# Designing a nanobody against a DUF2314 domain-containing protein

This binding site asks a small protein to do two chemically different jobs at once. One part of it is a helical surface rich in greasy side chains, but with acidic residues among them. The other is a loop that carries an exposed tyrosine and several acids. A good binder must bury oil against oil on the helices while offering hydrogen bonds and positive charge to the loop, without stranding a charge where nothing answers it.

The target is a DUF2314 domain-containing protein from Sphingomonadales, and the binder is a nanobody, a single antibody domain that makes contact mainly through three loops, CDR1, CDR2 and CDR3. Every structure here, and every gain or loss in binding, is computed by a structure prediction model; nothing was measured.

Target sequence: MKRAHLALAFALALTALPLSAAPQDTRQRDDIAPLSIDKDDRAMNAARAEARRTLPAFLALLANPPEGTGGYAIKFPLEGWEHIWVNELEIDGKVIVGQLANYPEQDGYEIGQSVRVPISQITDWGYRSAKGVMQGHFTTRVLLTRIAPADAAQIRDDMGWSE

Starting nanobody sequence: EVQLVESGGGLVQTGDSLRLSCAASGSIFRLSTMAWFRQAPGKQRELVARVSSRGVAKYADFAKVRFTISRDTAKQTVYLQMSSLRPEDTAVYYCAVEFDPLQYWGQGTQVTVSS

In silico complex, binder last:
Amino acid sequence: MKRAHLALAFALALTALPLSAAPQDTRQRDDIAPLSIDKDDRAMNAARAEARRTLPAFLALLANPPEGTGGYAIKFPLEGWEHIWVNELEIDGKVIVGQLANYPEQDGYEIGQSVRVPISQITDWGYRSAKGVMQGHFTTRVLLTRIAPADAAQIRDDMGWSE
Amino acid sequence: EVQLVESGGGLVQTGDSLRLSCAASGSIFRLSTMAWFRQAPGKQRELVARVSSRGVAKYADFAKVRFTISRDTAKQTVYLQMSSLRPEDTAVYYCAVEFDPLQYWGQGTQVTVSS
């Protein structure tokens, strides 16, 4: 069961897109390419490296969570390719036990399913401080540089990253 | 601003088809999983279908045969094509976008299937 239905809710406003002059409606495609434009996404790799470098501090917090903190989560490549978040974390030696926190693309997996994640495979982490500020989420920070500034600003506010 | 607006609901008869649309504003659409949920009166909200940013679709068991989710990146729109509608499909249908750890929801669109 996904608890996300009780997550942050935003009031809807109808957005009427003006019909822009679709000037080069030539061969359609992929005029909207994926945000990552090279095979070796250097910014994402740097974010993953920073997550790994700081992981021991995160694990120390997970083992003894300060009062008022929550939302502890890690990210790893499910089956080697699907980067997915895991919550409800417990440390079991060199493995983190938790539940899939996103809807998996792969068949045979479901949201909420228990998984065991080797610590060596963790590619990002996050938690919410007592003041409601999201910590970590290094890969999310990279993604925000790849969207329109107004959208990024809204998401940063929602994460507690205003400034 | 991230906003979601559903449309396409209405009153139809058993056996009819409907296509729901969800227009997303903002540039996160390409990075996000989009989903449709529904909530019938007196019941909990349940997943209908989702489609990842890479276009991989997955469905609840009840939806696998009769419903198709798709996305149009150029229009920033996700669709739910519903066929062979039945009275038990009567519900408010909600569009959702997942941009972890946040979720954004639309206001919903009513679908009513008469017998």

Residues are numbered sequentially along each chain. In the starting model, the binder's CDR1 lies near target residues I147, A148 and D151. Its CDR2 faces the target loop around Y103 and E105, and its CDR3 reaches W85, H137 and the helical residues L143, L144, I155 and M159. Each design below is compared with the parent, meaning the best design up to that point, and its substitutions are carried forward only if it beats that parent.

1. The first substitution is L102->N, in CDR3. It is expected to hurt binding, so the parent stays. In the parent, binder L102 packs against target D158 and M159. N102 makes only faint contact there, and CDR1 residues S27 and I28 lose packing on A148 and I147 as the pose shifts. A likely reason is that asparagine is polar and gives little back to a greasy neighbor such as M159.

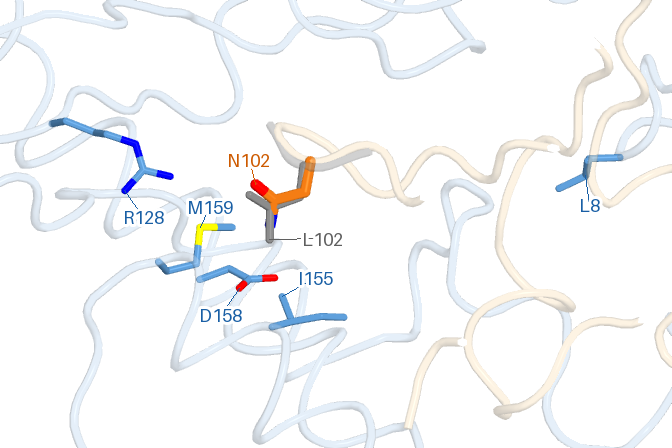
Close-up of L102->N, with the old side chain in gray, the new one in orange and target residues L8, R128, I155, D158 and M159 in blue. These views use one predicted model apiece and draw its polar contacts as dashes; the text counts only contacts that most of the models share.

2. R54->Y changes a CDR2 residue, and the design ranks lower than the parent, which is kept. Binder R54 forms a salt bridge with target E105. Y54 instead packs on A22 and I32, while its neighbors S52 and V56 also lose their contacts with E105. Tyrosine carries no positive charge, so it probably cannot replace what arginine offers this acid.

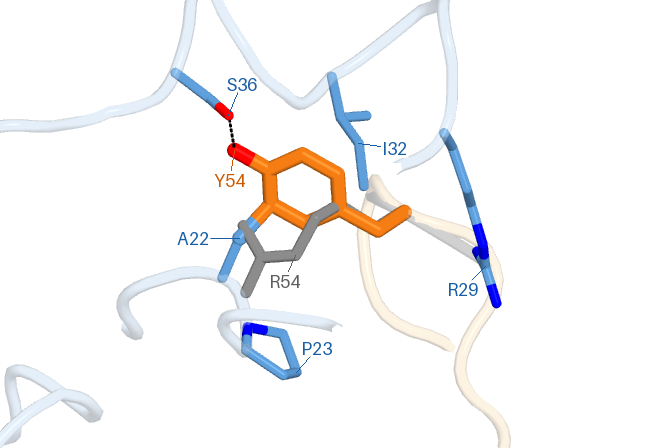
Close-up of R54->Y, with the old binder laid onto the new pose and target residues A22, P23, R29, I32 and S36.

3. This design combines I28->V and L31->R in CDR1, V56->S in CDR2 and Y104->M in CDR3. Its predicted affinity falls sharply, and the parent is unchanged. The parent's I28 packs on target I147, V56 packs on E105, and Y104 hydrogen-bonds to D158; L31 sits close to L143 and I147. The model finds no reliable placement for the new design, so there are no new contacts to compare. Putting a charged arginine beside L143 and I147 may contribute, but the four changes cannot be separated.

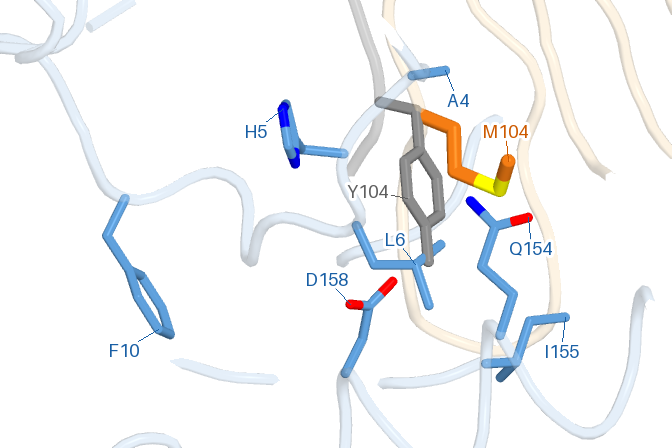
Close-up of Y104->M, with target residues A4, H5, L6, F10, Q154, I155 and D158.

4. Here S27->D in CDR1 joins R54->G and V56->L in CDR2 and E98->R in CDR3. By the score, the design is far inferior to the parent, which remains in place. S27 packs on I147 and A148 and hydrogen-bonds to D151, R54 pairs with E105, V56 packs on E105, and E98 lies near Y103. Again no dependable pose emerges. An aspartate at position 27 would face the acidic D151, a plausible source of repulsion, though any of the four could be responsible.

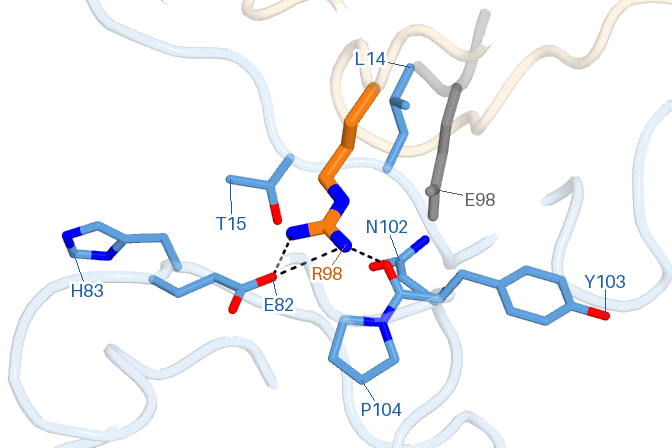
Close-up of E98->R, with target residues L14, T15, E82, H83, N102, Y103 and P104.

5. The substitutions are S27->R and L31->M in CDR1, S52->T in CDR2 and L102->I in CDR3. Predicted binding is greatly reduced, so none is adopted. In the parent, S27 serves A148 and D151, S52 hydrogen-bonds to E105, and L102 packs on D158 and M159. Three of the swaps are chemically mild, while S27->R adds both bulk and charge. With the new pose unresolved, the contacts do not say which change matters.

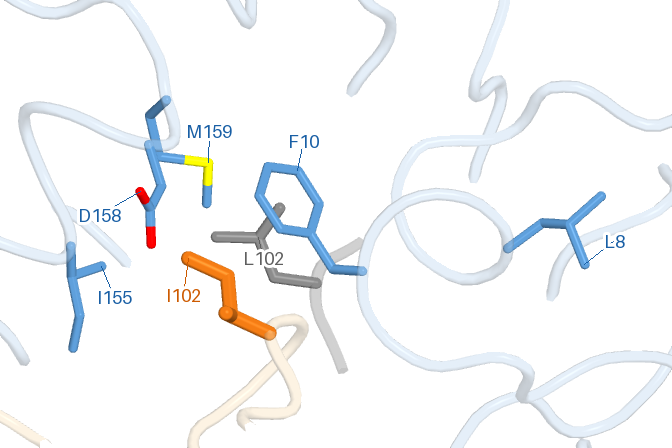
Close-up of L102->I, with target residues L8, F10, I155, D158 and M159.

6. R50->N, in CDR2, leaves predicted binding about the same, and the parent is retained. Binder R50 packs on target Y103 and hydrogen-bonds to the backbone of P104. N50 keeps the tyrosine contact but loses the hydrogen bond, while E98 in CDR3 now packs on Y103. That new contact may offset the loss.

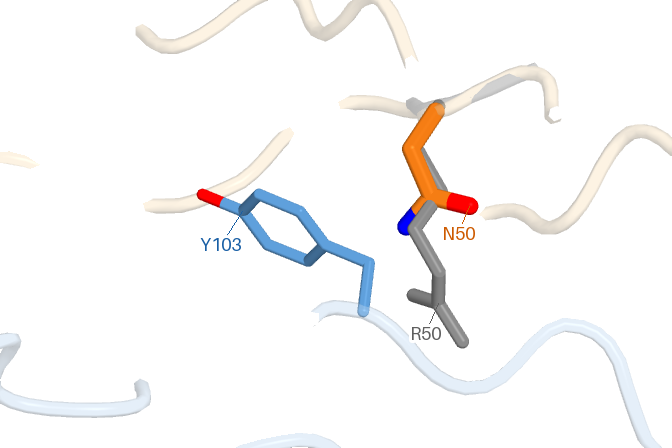
Close-up of R50->N, with the old binder laid onto the new pose and target residue Y103.

7. S27->T adds a single methyl group in CDR1. The design ranks lower, and serine stays. T27 keeps the hydrogen bonds to D151 and to the backbone of A148, but the packing on I147 and A148 disappears, as does I28's packing on I147. Threonine's extra bulk may fit less snugly here, even though its hydroxyl does the same work.

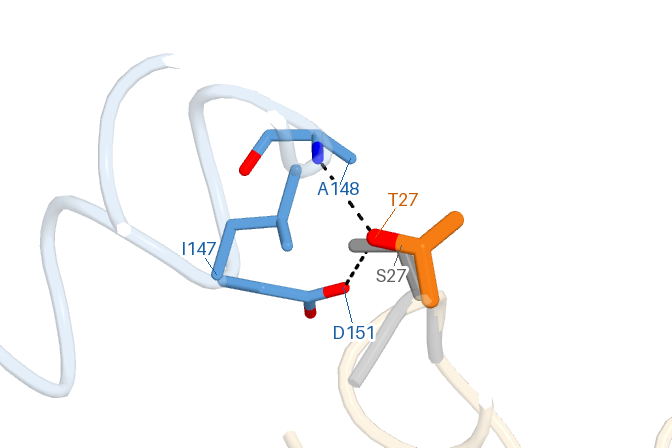
Close-up of S27->T, with the old binder laid onto the new pose and target residues I147, A148 and D151.

8. S52->R in CDR2 is combined with L102->Y, Q103->R and Y104->P in CDR3. The combination is expected to hurt binding badly, and the parent stands. S52 contacts E105, L102 packs on D158 and M159, Q103 lies near H5 and A7, and Y104 hydrogen-bonds to D158. Proline has no hydroxyl to keep that last bond, which may be part of the problem. Without a trustworthy pose, the shares of the four changes stay unknown.

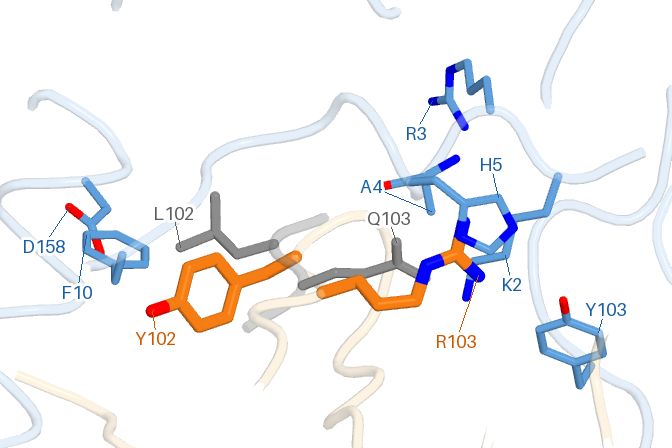
Close-up of L102->Y and Q103->R, with the variant laid onto the earlier design's pose and target residues K2, R3, A4, H5, F10, Y103 and D158.

9. R30->F replaces a charged CDR1 side chain with an aromatic one. It is inferior to the parent by the score and is not kept. R30 packs on target I32 and L35, whereas F30 holds no steady contact, and I28 loses I147. Elsewhere, D100 gains a salt bridge with K75, evidently not enough to compensate. Greasy phenylalanine might have been expected to suit I32 and L35, and the contacts do not explain why it fails to settle there.

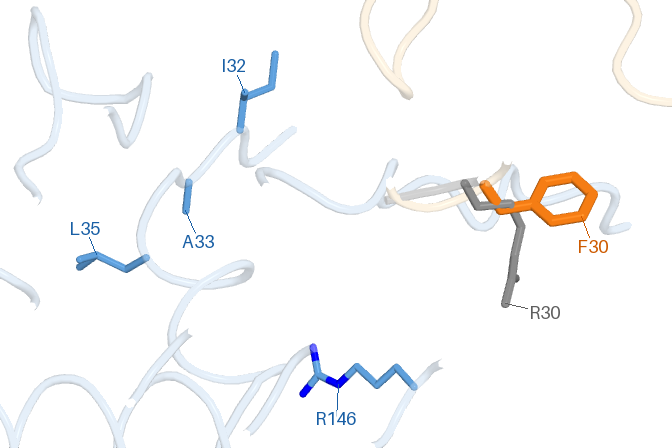
Close-up of R30->F, with target residues I32, A33, L35 and R146.

10. This design carries R30->L in CDR1, S52->K and V56->K in CDR2, and D100->R in CDR3. Predicted affinity falls a long way, leaving the parent as it was. K52 still reaches E105, K56 forms a salt bridge with D107, and R100 forms one with E82. Against that, L30 finds no lasting partner, S27 loses its packing on I147 and A148, D100's hydrogen bonds to W85 and N102 are gone, and P101 gains W85 but gives up M159. The new charge pairs probably do not repay the lost fit, though no single change can be blamed.

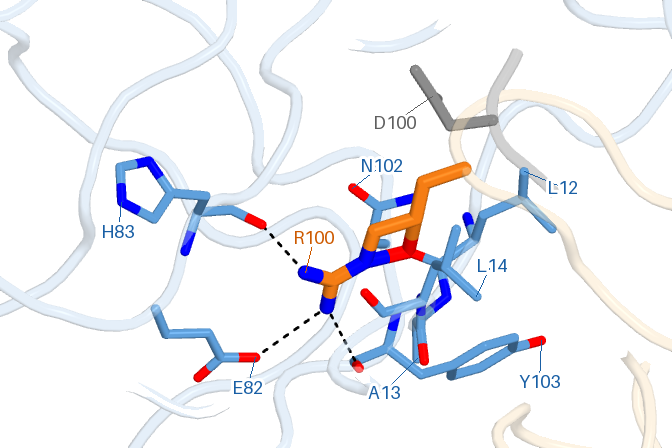
Close-up of D100->R, with target residues L12, A13, L14, E82, H83, N102 and Y103.

11. R30->M in CDR1, S52->N and K58->L in CDR2, and Y104->F in CDR3 are made together. The design ranks much lower than the parent, which is kept. K58 matters to the target loop: it hydrogen-bonds to the backbone of P104, Q106 and Y109, and packs on E105. Leucine can do none of that hydrogen bonding, a likely cost. The other three changes also touch contact residues, and the model offers no firm pose to divide the blame.

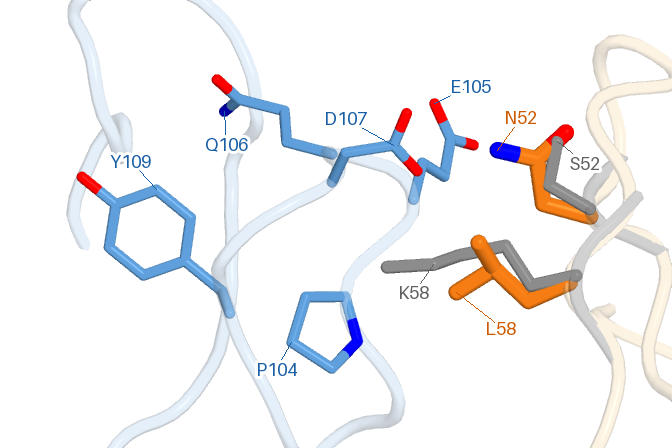
Close-up of K58->L and S52->N, with the variant laid onto the earlier design's pose and target residues P104, E105, Q106, D107 and Y109.

12. G26->R and L31->I in CDR1, R50->S in CDR2 and Y104->L in CDR3 form the next set. Predicted binding is essentially unchanged, so the parent holds. I31 now packs on I147 and L104 on L6, while S50 barely meets Y103, R26 has no steady contact and the hydrogen bond from Y104 to D158 is lost. The added greasy contacts may balance the polar ones given up.

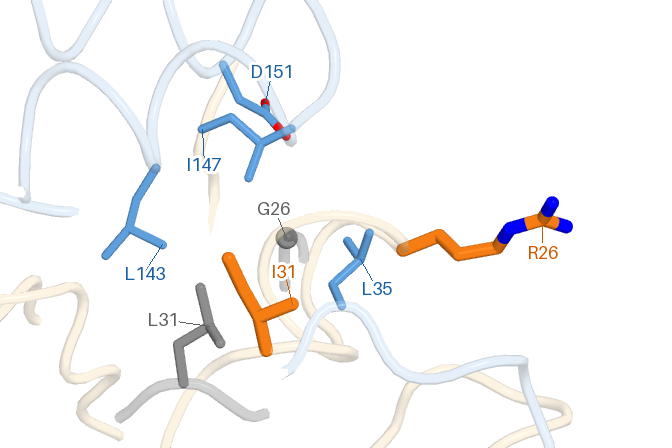
Close-up of L31->I and G26->R, with target residues L35, L143, I147 and D151.

13. S27->F and I28->G in CDR1 come with E98->L and D100->S in CDR3. The predicted loss is large, and the parent is untouched. S27 and I28 anchor CDR1 near I147, A148 and D151, while D100 hydrogen-bonds to W85 and N102. Phenylalanine is much larger than serine and cannot make its side-chain hydrogen bonds, so it may be a poor replacement. With four changes and no credible pose, that remains a guess.

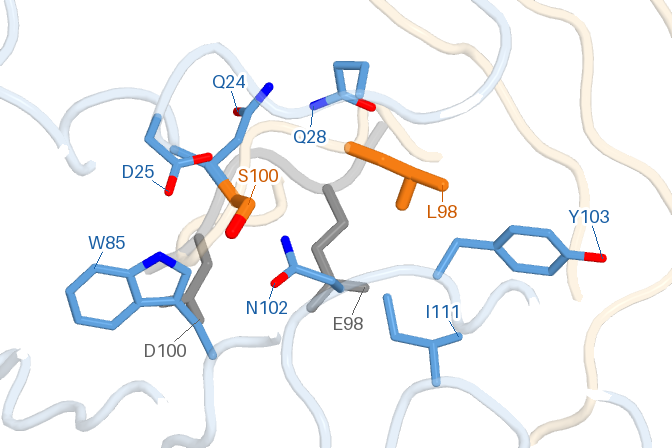
Close-up of D100->S and E98->L, with target residues Q24, D25, Q28, W85, N102, Y103 and I111.

14. S27->I tests the same CDR1 position alone. Predicted affinity drops steeply, and serine is retained. Serine's side chain hydrogen-bonds to D151 and to the backbone of A148; isoleucine is bulkier and has no polar group to do so. That probably explains why it fares worse than threonine, although the model gives no reliable pose to confirm it.

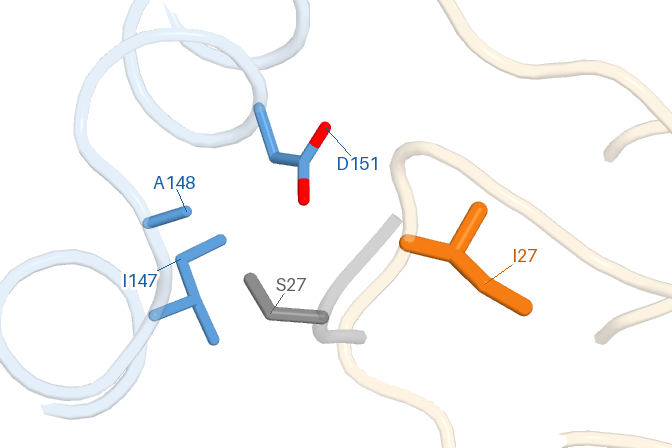
Close-up of S27->I, with the variant laid onto the earlier design's pose and target residues I147, A148 and D151.

15. P101->V, in CDR3, ranks far higher than the parent and becomes the new parent. P101 packs on H137 and M159; V101 keeps H137 and trades M159 for W85. As the pose shifts, E98 hydrogen-bonds to the backbone of Y103, F99 adds I147, and D100 forms a salt bridge with K75. The losses are L102's packing on D158 and Y104's hydrogen bond to the same residue. The gain may come mostly from the resettled loop, since valine's own contacts change little.

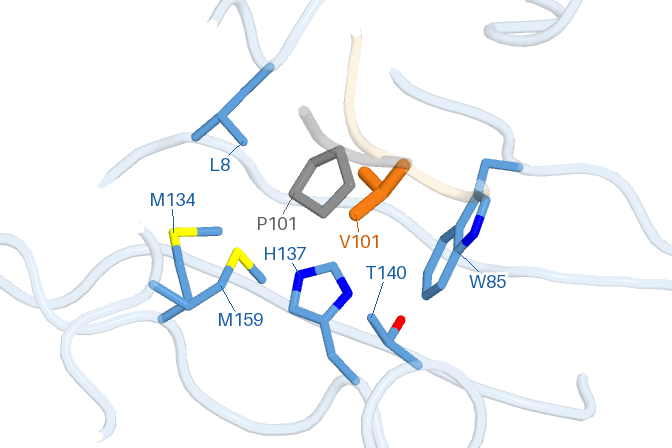
Close-up of P101->V, with target residues L8, W85, M134, H137, T140 and M159.

16. Keeping V101, this design adds K58->R in CDR2 and E98->Q, L102->F and Q103->E in CDR3. It is superior to the parent by the score, a plain gain, and all four are carried forward. R58 forms a salt bridge with D107, and Q98 hydrogen-bonds to N102 and to the backbone of A101 and Y103. F102 packs on T140, I155 and M159, while E103 packs on L19 and hydrogen-bonds to Y103. Extra charge pairing and a larger greasy surface plausibly help, but the four contributions are not separated.

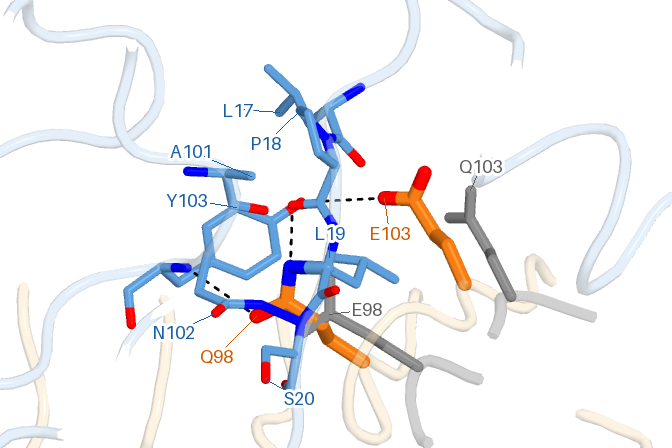
Close-up of E98->Q and Q103->E, with target residues L17, P18, L19, S20, A101, N102 and Y103.

The last design is the best overall, predicted to be far better than the start. It carries five substitutions: K58->R, E98->Q, P101->V, L102->F and Q103->E.

Final nanobody sequence: EVQLVESGGGLVQTGDSLRLSCAASGSIFRLSTMAWFRQAPGKQRELVARVSSRGVARYADFAKVRFTISRDTAKQTVYLQMSSLRPEDTAVYYCAVQFDVFEYWGQGTQVTVSS

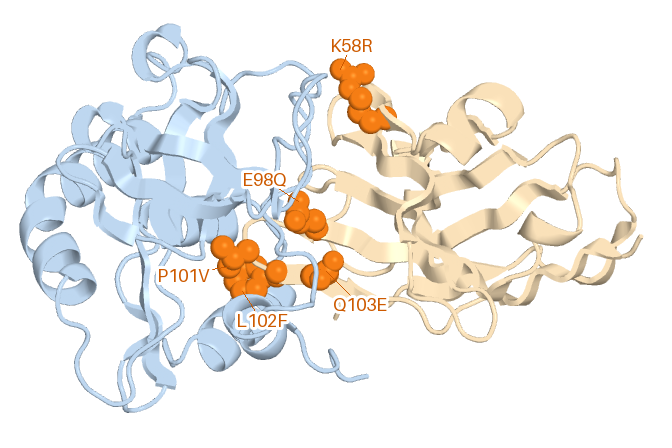
The whole final complex, with the target in pale blue, the binder in pale orange and the side chains that differ from the start as orange spheres.

What does this target want from a binder? In CDR1, the predictions favor a small, hydroxyl-bearing side chain at position 27, beside A148 and D151. Serine outranks both threonine and isoleucine when each is tested alone. Arginine at position 30 is also favored over phenylalanine.

In CDR2, the target's acidic loop favors positive charge. R54 pairs with E105, and losing it to tyrosine hurts. At position 58, a long, basic side chain looks suitable, with arginine reaching D107, though it was tested only in company. Position 50 appears more tolerant. Changes at S52 and V56 appear only in poorly ranked combinations, so caution there is reasonable but unproven.

In CDR3, F99 covers the greasy helical patch throughout, and valine at position 101 is the clearest single gain. Position 102 favors a greasy side chain over asparagine; phenylalanine does well there, but only as part of a group. D100, which meets W85, N102 and K75, is best left acidic, since both replacements sit in failing sets. Q98 and E103 suit the polar surroundings of N102 and Y103, again without isolated proof. The hydrogen bond from Y104 to D158 seems dispensable, because designs without it can hold level or improve.

What to avoid is bulk at position 27, loss of charge opposite E105, and polar side chains against the helical patch. A new salt bridge is no guarantee either: the predictions reward one only when the surrounding fit survives.